The target is a YbaB/EbfC family DNA-binding protein from Lawsonella.

Target sequence: MSKNIYRTADRTITITCADNGDLLGIELHGNLSPARLSAELCRLHAKALPQYEQPYSNREIDSVMARLSEPPTPALAEIYGALHDSMATLRKAGEDLQAHPSEGSTEAVTVTISGRGCLTSVECKDKAKKLTANELATSLLEAYQQAKTAAQTYSEQWRTQLTAALEEINPVRVTRA

Starting minibinder: MEAEKLEKLREYLVELFESYITELTGYLSPEDLREIRKTVKKKFKEFFRRWEEVFEEERRRRR

Folding the sequences together gives this model.
């Protein structure tokens, strides 16, 4: 995989990312306040993430859900209900996955990543003040890797729960003799 | 034409499920995406098979 490099204009922060946006390296130069470090590092990382287009609008999904709530005959009511519930389950699961933050910590820093794996905040603890720039960069990357591990654990649980929820949704054959 | 309206809705639902799975590309590994797609496709086939069974039973009763 190729590597991509992103820098602040004053070169106080340089990051190296994989093509998928995974943070591979951090270099810090000069003195940065904790607030500026958090804002600039998160901003740089956001630039590295690939863009994904949403193929359907929320309005289109709402329209389908409304149609599934109005079965054309009573004989189709349970099948339409199962389809409705499956769509609702997928929609909620996708929203939960996208919105789920994950955290990683060292003694010096706590970082938070979004559901897409993008850094959203960095908190510097008291011990961060005693670190060199290189030590702080190492600690940030370690915290990031811990956050990624937490996110992977969540996505495995999420997938298992979604699969189970979908398997429990069954259309019931409606028979009237 | 009720049968034609149901077929169009079925096709639209297939497109929406596939598009929704594609939306998750940025959040999941390829392995996880394959497993979710497999599960969704399985439910689609079961739902539409049962849909056709119910529709055929209704047509037979009205005759």
């Amino acid at each position: 995989m190729s590597k991509n490099i992103y820098r602040t204009a004053d070169r106080t922060i340089t990051i190296t990312c994989a093509d998928n946006g995974d943070l591979l390296g951090i270099e810090l130069h000069g003195n940065l306040s904790p607030a500026r470090l958090s804002a600039e590092l998160c901003r740089l990382h956001a630039k590295a993430l690939p863009q994904y287009e949403q193929p359907y609008s929320n309005r289109e999904i709402d329209s389908v859900m409304a149609r599934l709530s109005e079965p054309p005959t009573p004989a189709l009511a349970e099948i339409y209900g199962a389809l409705h519930d499956s769509m609702a389950t997928l929609r909620k699961a996708g929203e939960d996955l996208q919105a789920h933050p994950s955290e990683g910590s060292t003694e010096a820093v706590t970082v938070t990543i979004s559901g897409r794996g993008c850094l959203t905040s960095v908190e510097c603890k008291d011990k961060a003040k005693k670190l060199t720039a290189n030590e702080l960069a190492t600690s940030l990357l370690e915290a990031y890797q811990q956050a990624k591990t937490a996110a992977q654990t969540y996505s495995e649980q999420w997938r298992t729960q979604l699969t189970a929820a979908l398997e429990e949704i069954n259309p019931v054959r409606v028979t009237r003799a | 034409m009720e049968a034609e309206k149901l077929e169009k809705l079925r096709e639209y639902l297939v497109e929406l499920f596939e598009s929704y799975i594609t939306e998750l590309t940025g959040y999941l590994s390829p392995e996880d995406l394959r497993e979710i797609r497999k599960t969704v496709k399985k439910k689609f086939k079961e739902f539409f098979r049962r849909w056709e069974e119910v529709f055929e039973e209704e047509r037979r009763r009205r005759r």

All structures and binding effects described here came from computation rather than measurement.

The first trial was Arg50Ala, in the binder's second helix, where the arginine lay against the target's Pro171. The calculation disfavored it. Alanine reached the target's Ile79 instead, and although contacts formed elsewhere, the binder's Trp51 lost Ile79 and its Glu58 lost Ala75. A methyl group was probably too small to cover this nonpolar patch. The starting design remained the incumbent, the best design so far.

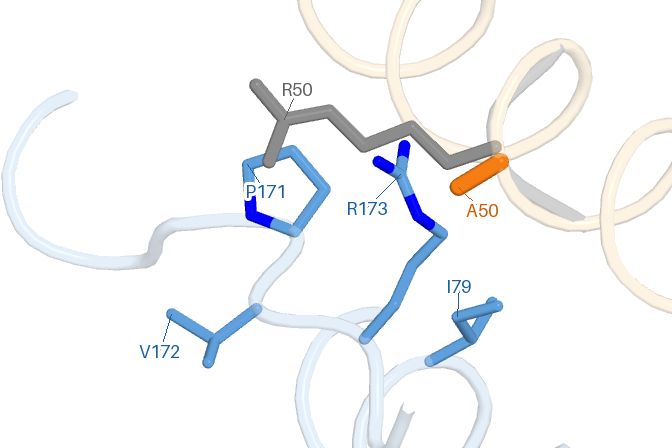
Arg50Ala near the target's Ile79, Pro171 and Arg173, with the old side chain gray, the new one orange and target residues blue. Here and below, any dashes link polar atoms that lie close in one sampled model; the text goes by what most predictions agree on, which may be fewer bonds.

Trial 2 combined Leu28Pro/Arg61Ala. Leu28, in the loop between the binder's helices, rested on the target's Leu97 and Trp158, while Arg61, late in the second helix, had no lasting partner. The pair was predicted to weaken binding, and the variant could not be placed reliably on the target. Proline may have distorted the loop, but the two effects could not be separated.

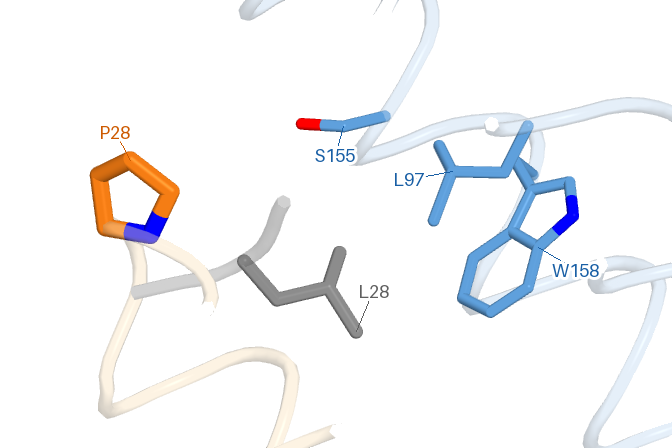
Leu28Pro, overlaid on the earlier design's pose, with the target's Leu97, Ser155 and Trp158.

Glu15Asp, in trial 3, shortened an acidic side chain in the first helix that only grazed the target's Tyr56. It was expected to reduce affinity. No dependable binding pose emerged, so contacts offered no explanation, though aspartate's poorer fit to helices might have mattered.

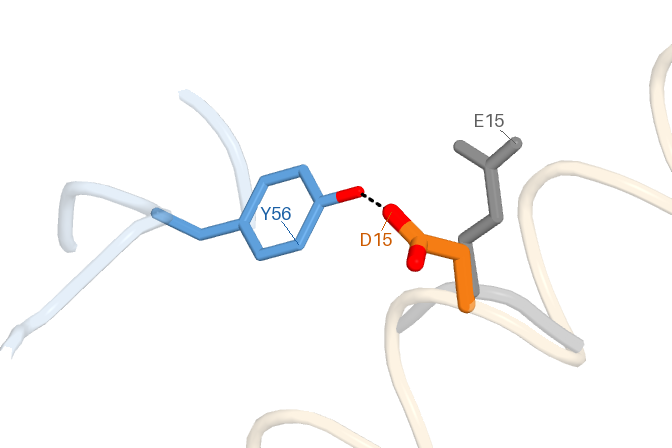
Glu15Asp beside the target's Tyr56.

Trial 4 tested Leu13Val in the first helix, where leucine nestled against the target's Val64, Leu68 and Leu83. Predicted binding was essentially unchanged. Valine made only faint contact with the target's Val64 and Met87, suggesting that the surrounding residues could hold this surface without the full leucine. The incumbent stayed.

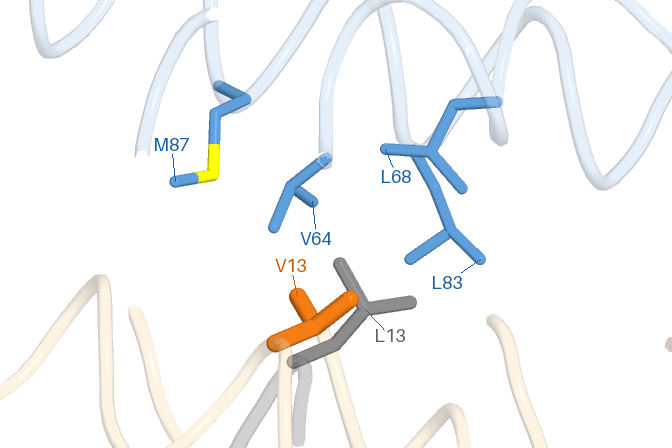
Leu13Val among the target's Val64, Leu68, Leu83 and Met87.

In trial 5, Glu58Ser replaced a glutamate late in the second helix that leaned on the target's Ala75. The calculation was indifferent, and the change was not kept. Serine found no consistent partner, while the binder's Phe44 picked up the target's Leu83. The contact with Ala75 apparently contributed little.

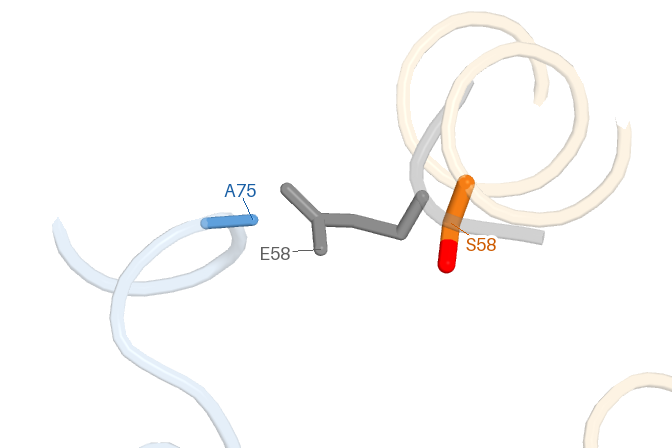
Glu58Ser next to the target's Ala75.

Trial 6, Trp51Met, altered a second-helix residue set against the target's Leu76, Ile79, Tyr80 and Leu83. The change was predicted to strengthen binding. Methionine kept the same partners; elsewhere, the binder's Phe44 gained the target's Leu83 and its Thr25 lost Tyr52. A flexible nonpolar chain may have fitted this helical surface more easily than the rigid indole ring. The variant became the incumbent, so subsequent trials carried Met51.

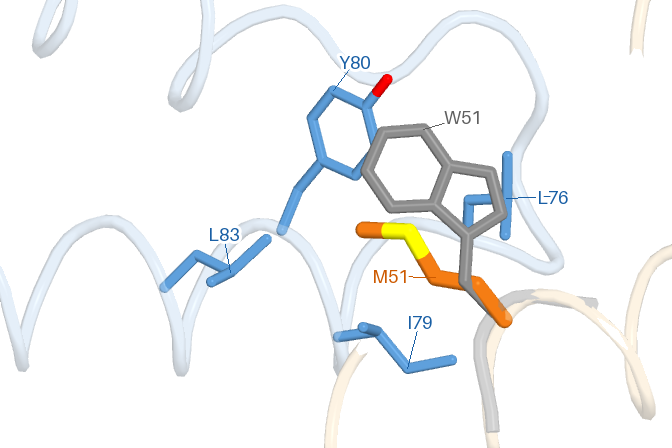
Trp51Met against the target's Leu76, Ile79, Tyr80 and Leu83.

Trial 7 introduced Glu23Tyr toward the end of the first helix, where glutamate touched Tyr52 and Pro55 in a target loop. Expected affinity stayed about level. Tyrosine spread along the target from Tyr52 to Pro55 and hydrogen-bonded to Gln98. However, the binder's Lys43 lost its hydrogen bond to the backbone of the target's Leu166, and Met51 lost the target's Leu83. Gains and losses may have canceled, and Glu23 was retained.

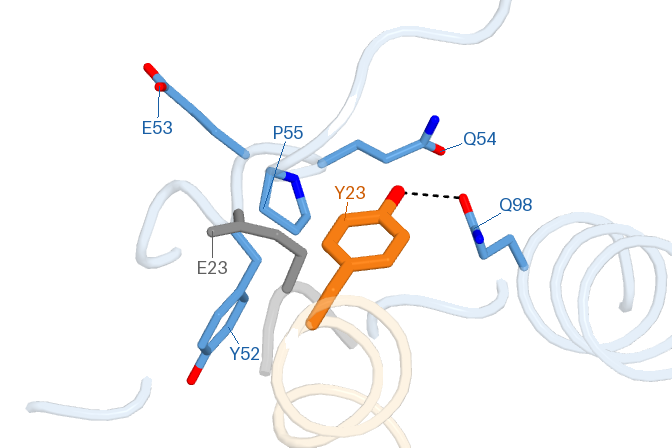
Glu23Tyr with the target's Tyr52, Glu53, Gln54, Pro55 and Gln98.

Glu58Gln, in trial 8, removed the charge from the residue lying on the target's Ala75. The calculation neither favored nor disfavored it, leaving the incumbent in place. Glutamine formed a hydrogen bond to the target's Thr73. As with serine, the result suggested a tolerant edge position, where an exposed hydrogen bond offers little advantage over bonding to water.

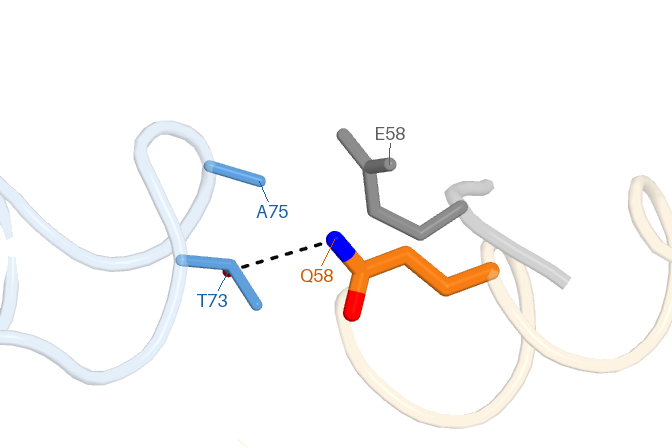
Glu58Gln near the target's Thr73 and Ala75.

Trial 9 made Leu28Phe, enlarging the loop residue that sat on the target's Leu97 and Trp158. Binding was predicted to weaken. Phenylalanine kept Leu97 but exchanged Trp158 for Ser155 and Arg159. Despite gains elsewhere, the binder's Ile36 also lost Trp158, and its Lys43 lost the hydrogen bond to Leu166. The flat ring seemed a poorer match than leucine for the space beside the tryptophan.

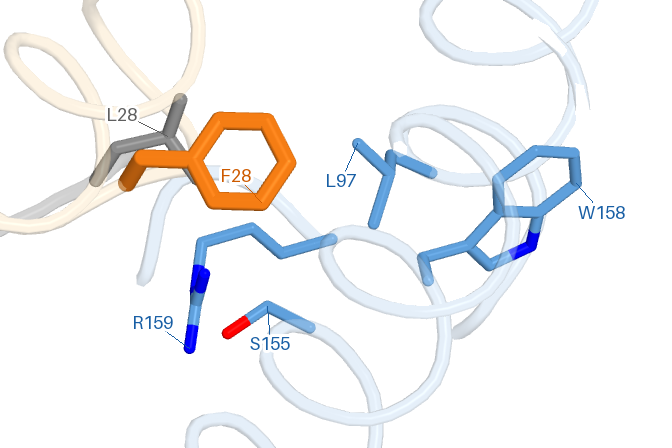
Leu28Phe with the target's Leu97, Ser155, Trp158 and Arg159.

In trial 10, Leu24Arg put a charge near the end of the first helix, where the incumbent's leucine only brushed the target's Gly94 and Gln98. The calculation strongly disfavored it. Arginine settled against Gln98, and the binder's Leu13 shifted from the target's Leu83 to Met87. A long, charged side chain may have been hard to house near the target's nonpolar Leu97 and Trp158.

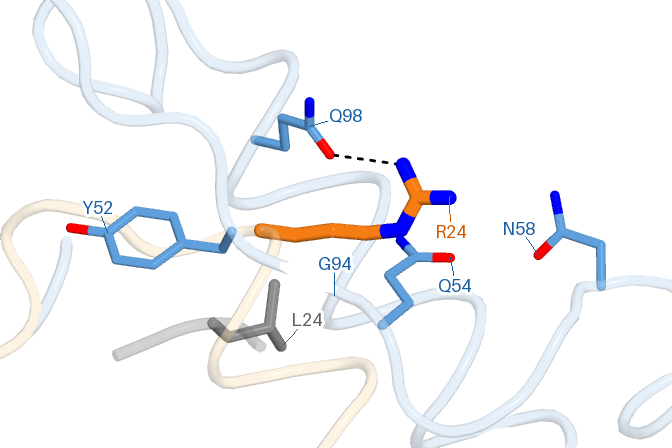
Leu24Arg amid the target's Tyr52, Gln54, Asn58, Gly94 and Gln98.

Trial 11 replaced the same leucine, with its light touch on Gly94 and Gln98, through Leu24Ile. This change was expected to reduce affinity. Isoleucine nevertheless made firmer contact, with the target's Gly94, Leu97 and Trp158, and the binder's Glu23 gained a hydrogen bond to Gln54. The contacts did not explain the result; branching next to the backbone may have strained the helix.

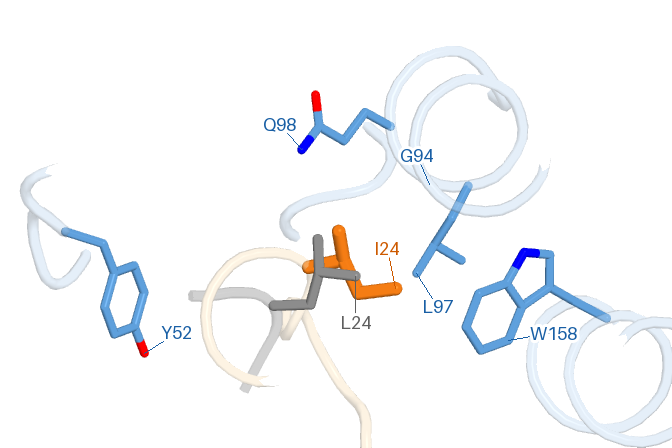
Leu24Ile with the target's Tyr52, Gly94, Leu97, Gln98 and Trp158.

Leu24Val, in trial 12, offered a smaller residue at that site by Gly94 and Gln98. It was predicted to weaken binding greatly. Valine met the target's Gly94 and Trp158, while the binder's distant Phe48 and Met51 both lost the target's Leu83. Since charged and nonpolar replacements alike fared worse, leucine's particular shape and its suitability for helices probably mattered more than its sparse contacts implied.

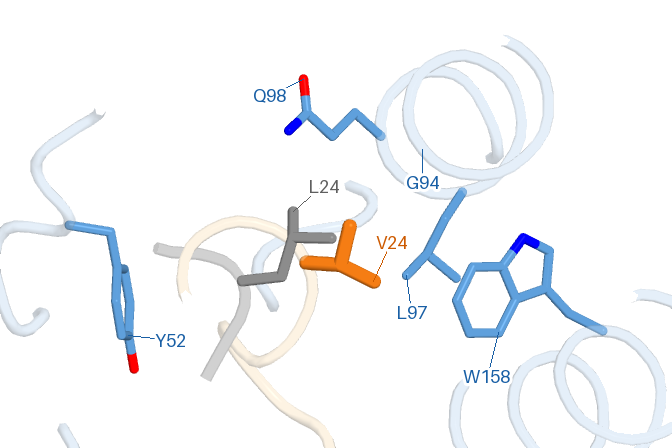
Leu24Val with the target's Tyr52, Gly94, Leu97, Gln98 and Trp158.

Trial 13 was Leu28Met, at the loop position contacting the target's Leu97 and Trp158. It was disfavored by the calculation. Methionine held Trp158 but let go of Leu97, and the binder's Lys43 again lost its hydrogen bond to Leu166. Phenylalanine and methionine each kept just part of leucine's footing, which suggested that its compact, forked side chain was suited to spanning both target residues.

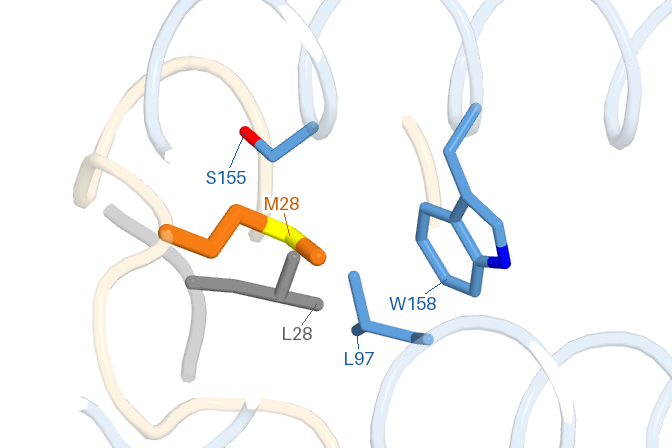
Leu28Met near the target's Leu97, Ser155 and Trp158.

Trial 14 tested Arg50Met in the second helix. In the incumbent, this arginine made only glancing contact with the target's Ile79 and Arg173. The change was expected to enhance affinity. Methionine lay against both Ile79 and Pro171 on the target. It plausibly supplied the nonpolar reach that alanine had lacked, while removing a positive charge near Arg173. Met50 joined Met51 in the new incumbent.

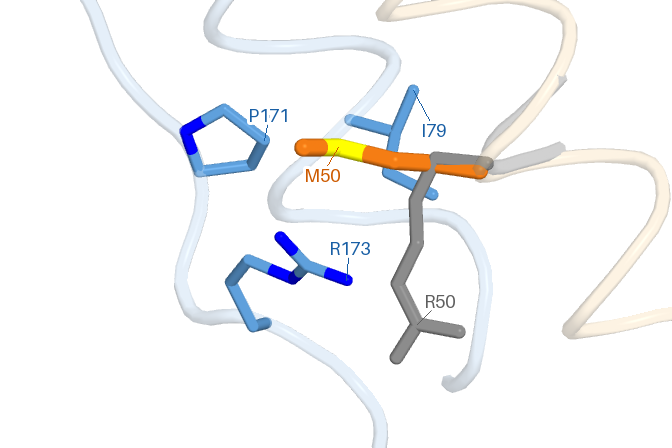
Arg50Met with the target's Ile79, Pro171 and Arg173.

In trial 15, Ser19Thr added a methyl group to a first-helix residue touching the target's Pro55 and Tyr56. Weaker binding was predicted. Threonine kept Tyr56 but traded Pro55 for Gln54. Its branched side chain may have crowded the target loop or suited the binder's helix less well.

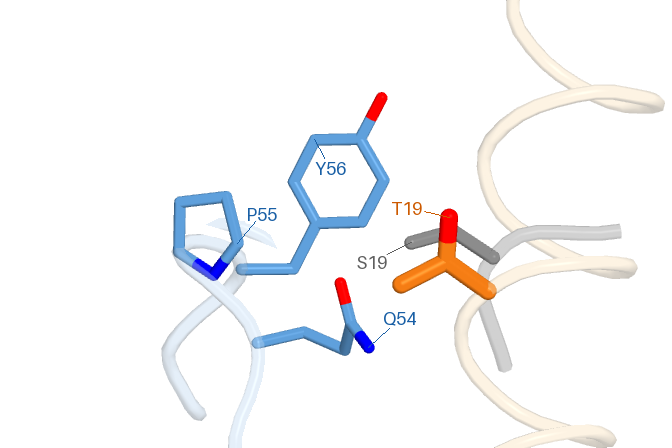
Ser19Thr beside the target's Gln54, Pro55 and Tyr56.

Trial 16 paired Phe17Leu/Ile36Val. Phe17, in the first helix, just skimmed the target's Leu90, while Ile36, in the second, pressed against Trp158, Arg159 and Leu162. The calculation favored the pair. Leu17 lightly touched Met87 and Leu90, and Val36 kept Trp158 and Arg159 but lost Leu162. Elsewhere, the binder's Asp32 gained a hydrogen bond to the target's Gln152, Lys43 came against Leu166 and Phe44 reached Ser86, although Phe48 lost Leu83 and Met51 lost Leu76. Smaller side chains may have let the helices settle better, but neither change could be credited alone. Both were kept.

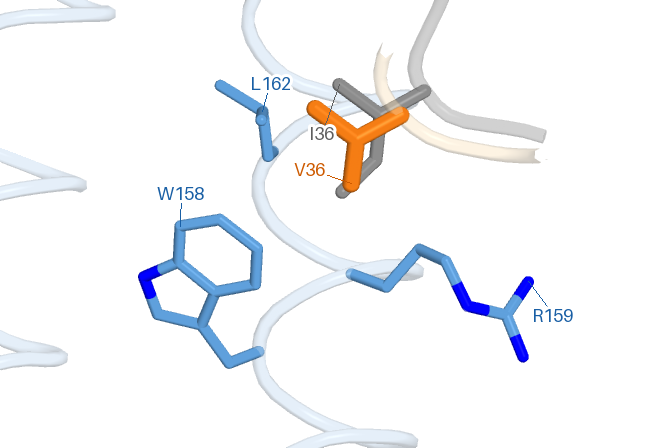
Ile36Val with the target's Trp158, Arg159 and Leu162.

That variant was the best overall. It carried Phe17Leu/Ile36Val/Arg50Met/Trp51Met, had a confidently modelled interface and was predicted to bind much more strongly than the starting design.

Final minibinder: MEAEKLEKLREYLVELLESYITELTGYLSPEDLREVRKTVKKKFKEFFRMMEEVFEEERRRRR

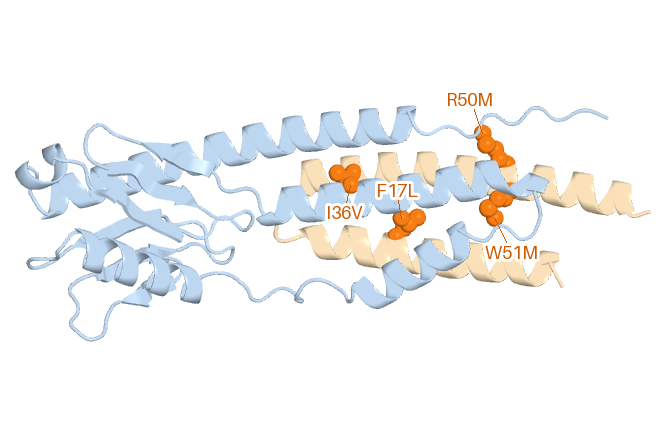
The whole final complex, with the target pale blue, the binder pale orange and side chains that differ from the start as orange spheres.

Taken together, the predictions favored a largely nonpolar binder face with well-fitted side chains. In the first helix, Leu6, Leu9, Tyr12, Leu13 and Leu16 covered the target's Ile61, Val64, Tyr80, Leu83 and Met87, while Tyr20 hydrogen-bonded to the backbone at Leu90 and Gly94. In the second, Phe44, Phe47 and Val54 lined the target's surface from Ala75 to Leu90. Polar anchors came from the binder's Asp32, in a salt bridge with the target's Arg159, and Lys43, bonded to the backbone at Leu166 and Ile169. Of these binder positions, only 13 was varied, so the others' roles rested on the models alone.

The clearest preferences were for long, flexible, nonpolar methionines at binder positions 50 and 51, around the target's Ile79, and for leucines at 24 and 28, near its Leu97 and Trp158. Smaller aliphatic residues at 17 and 36 were favored as a pair. Positions 13, 23 and 58 accepted the replacements tried without benefit. The calculations argued against replacing either Leu24 or Leu28, trimming position 50 to alanine, and placing aspartate at 15 or threonine at 19. Extra contacts or hydrogen bonds alone did not ensure stronger predicted binding.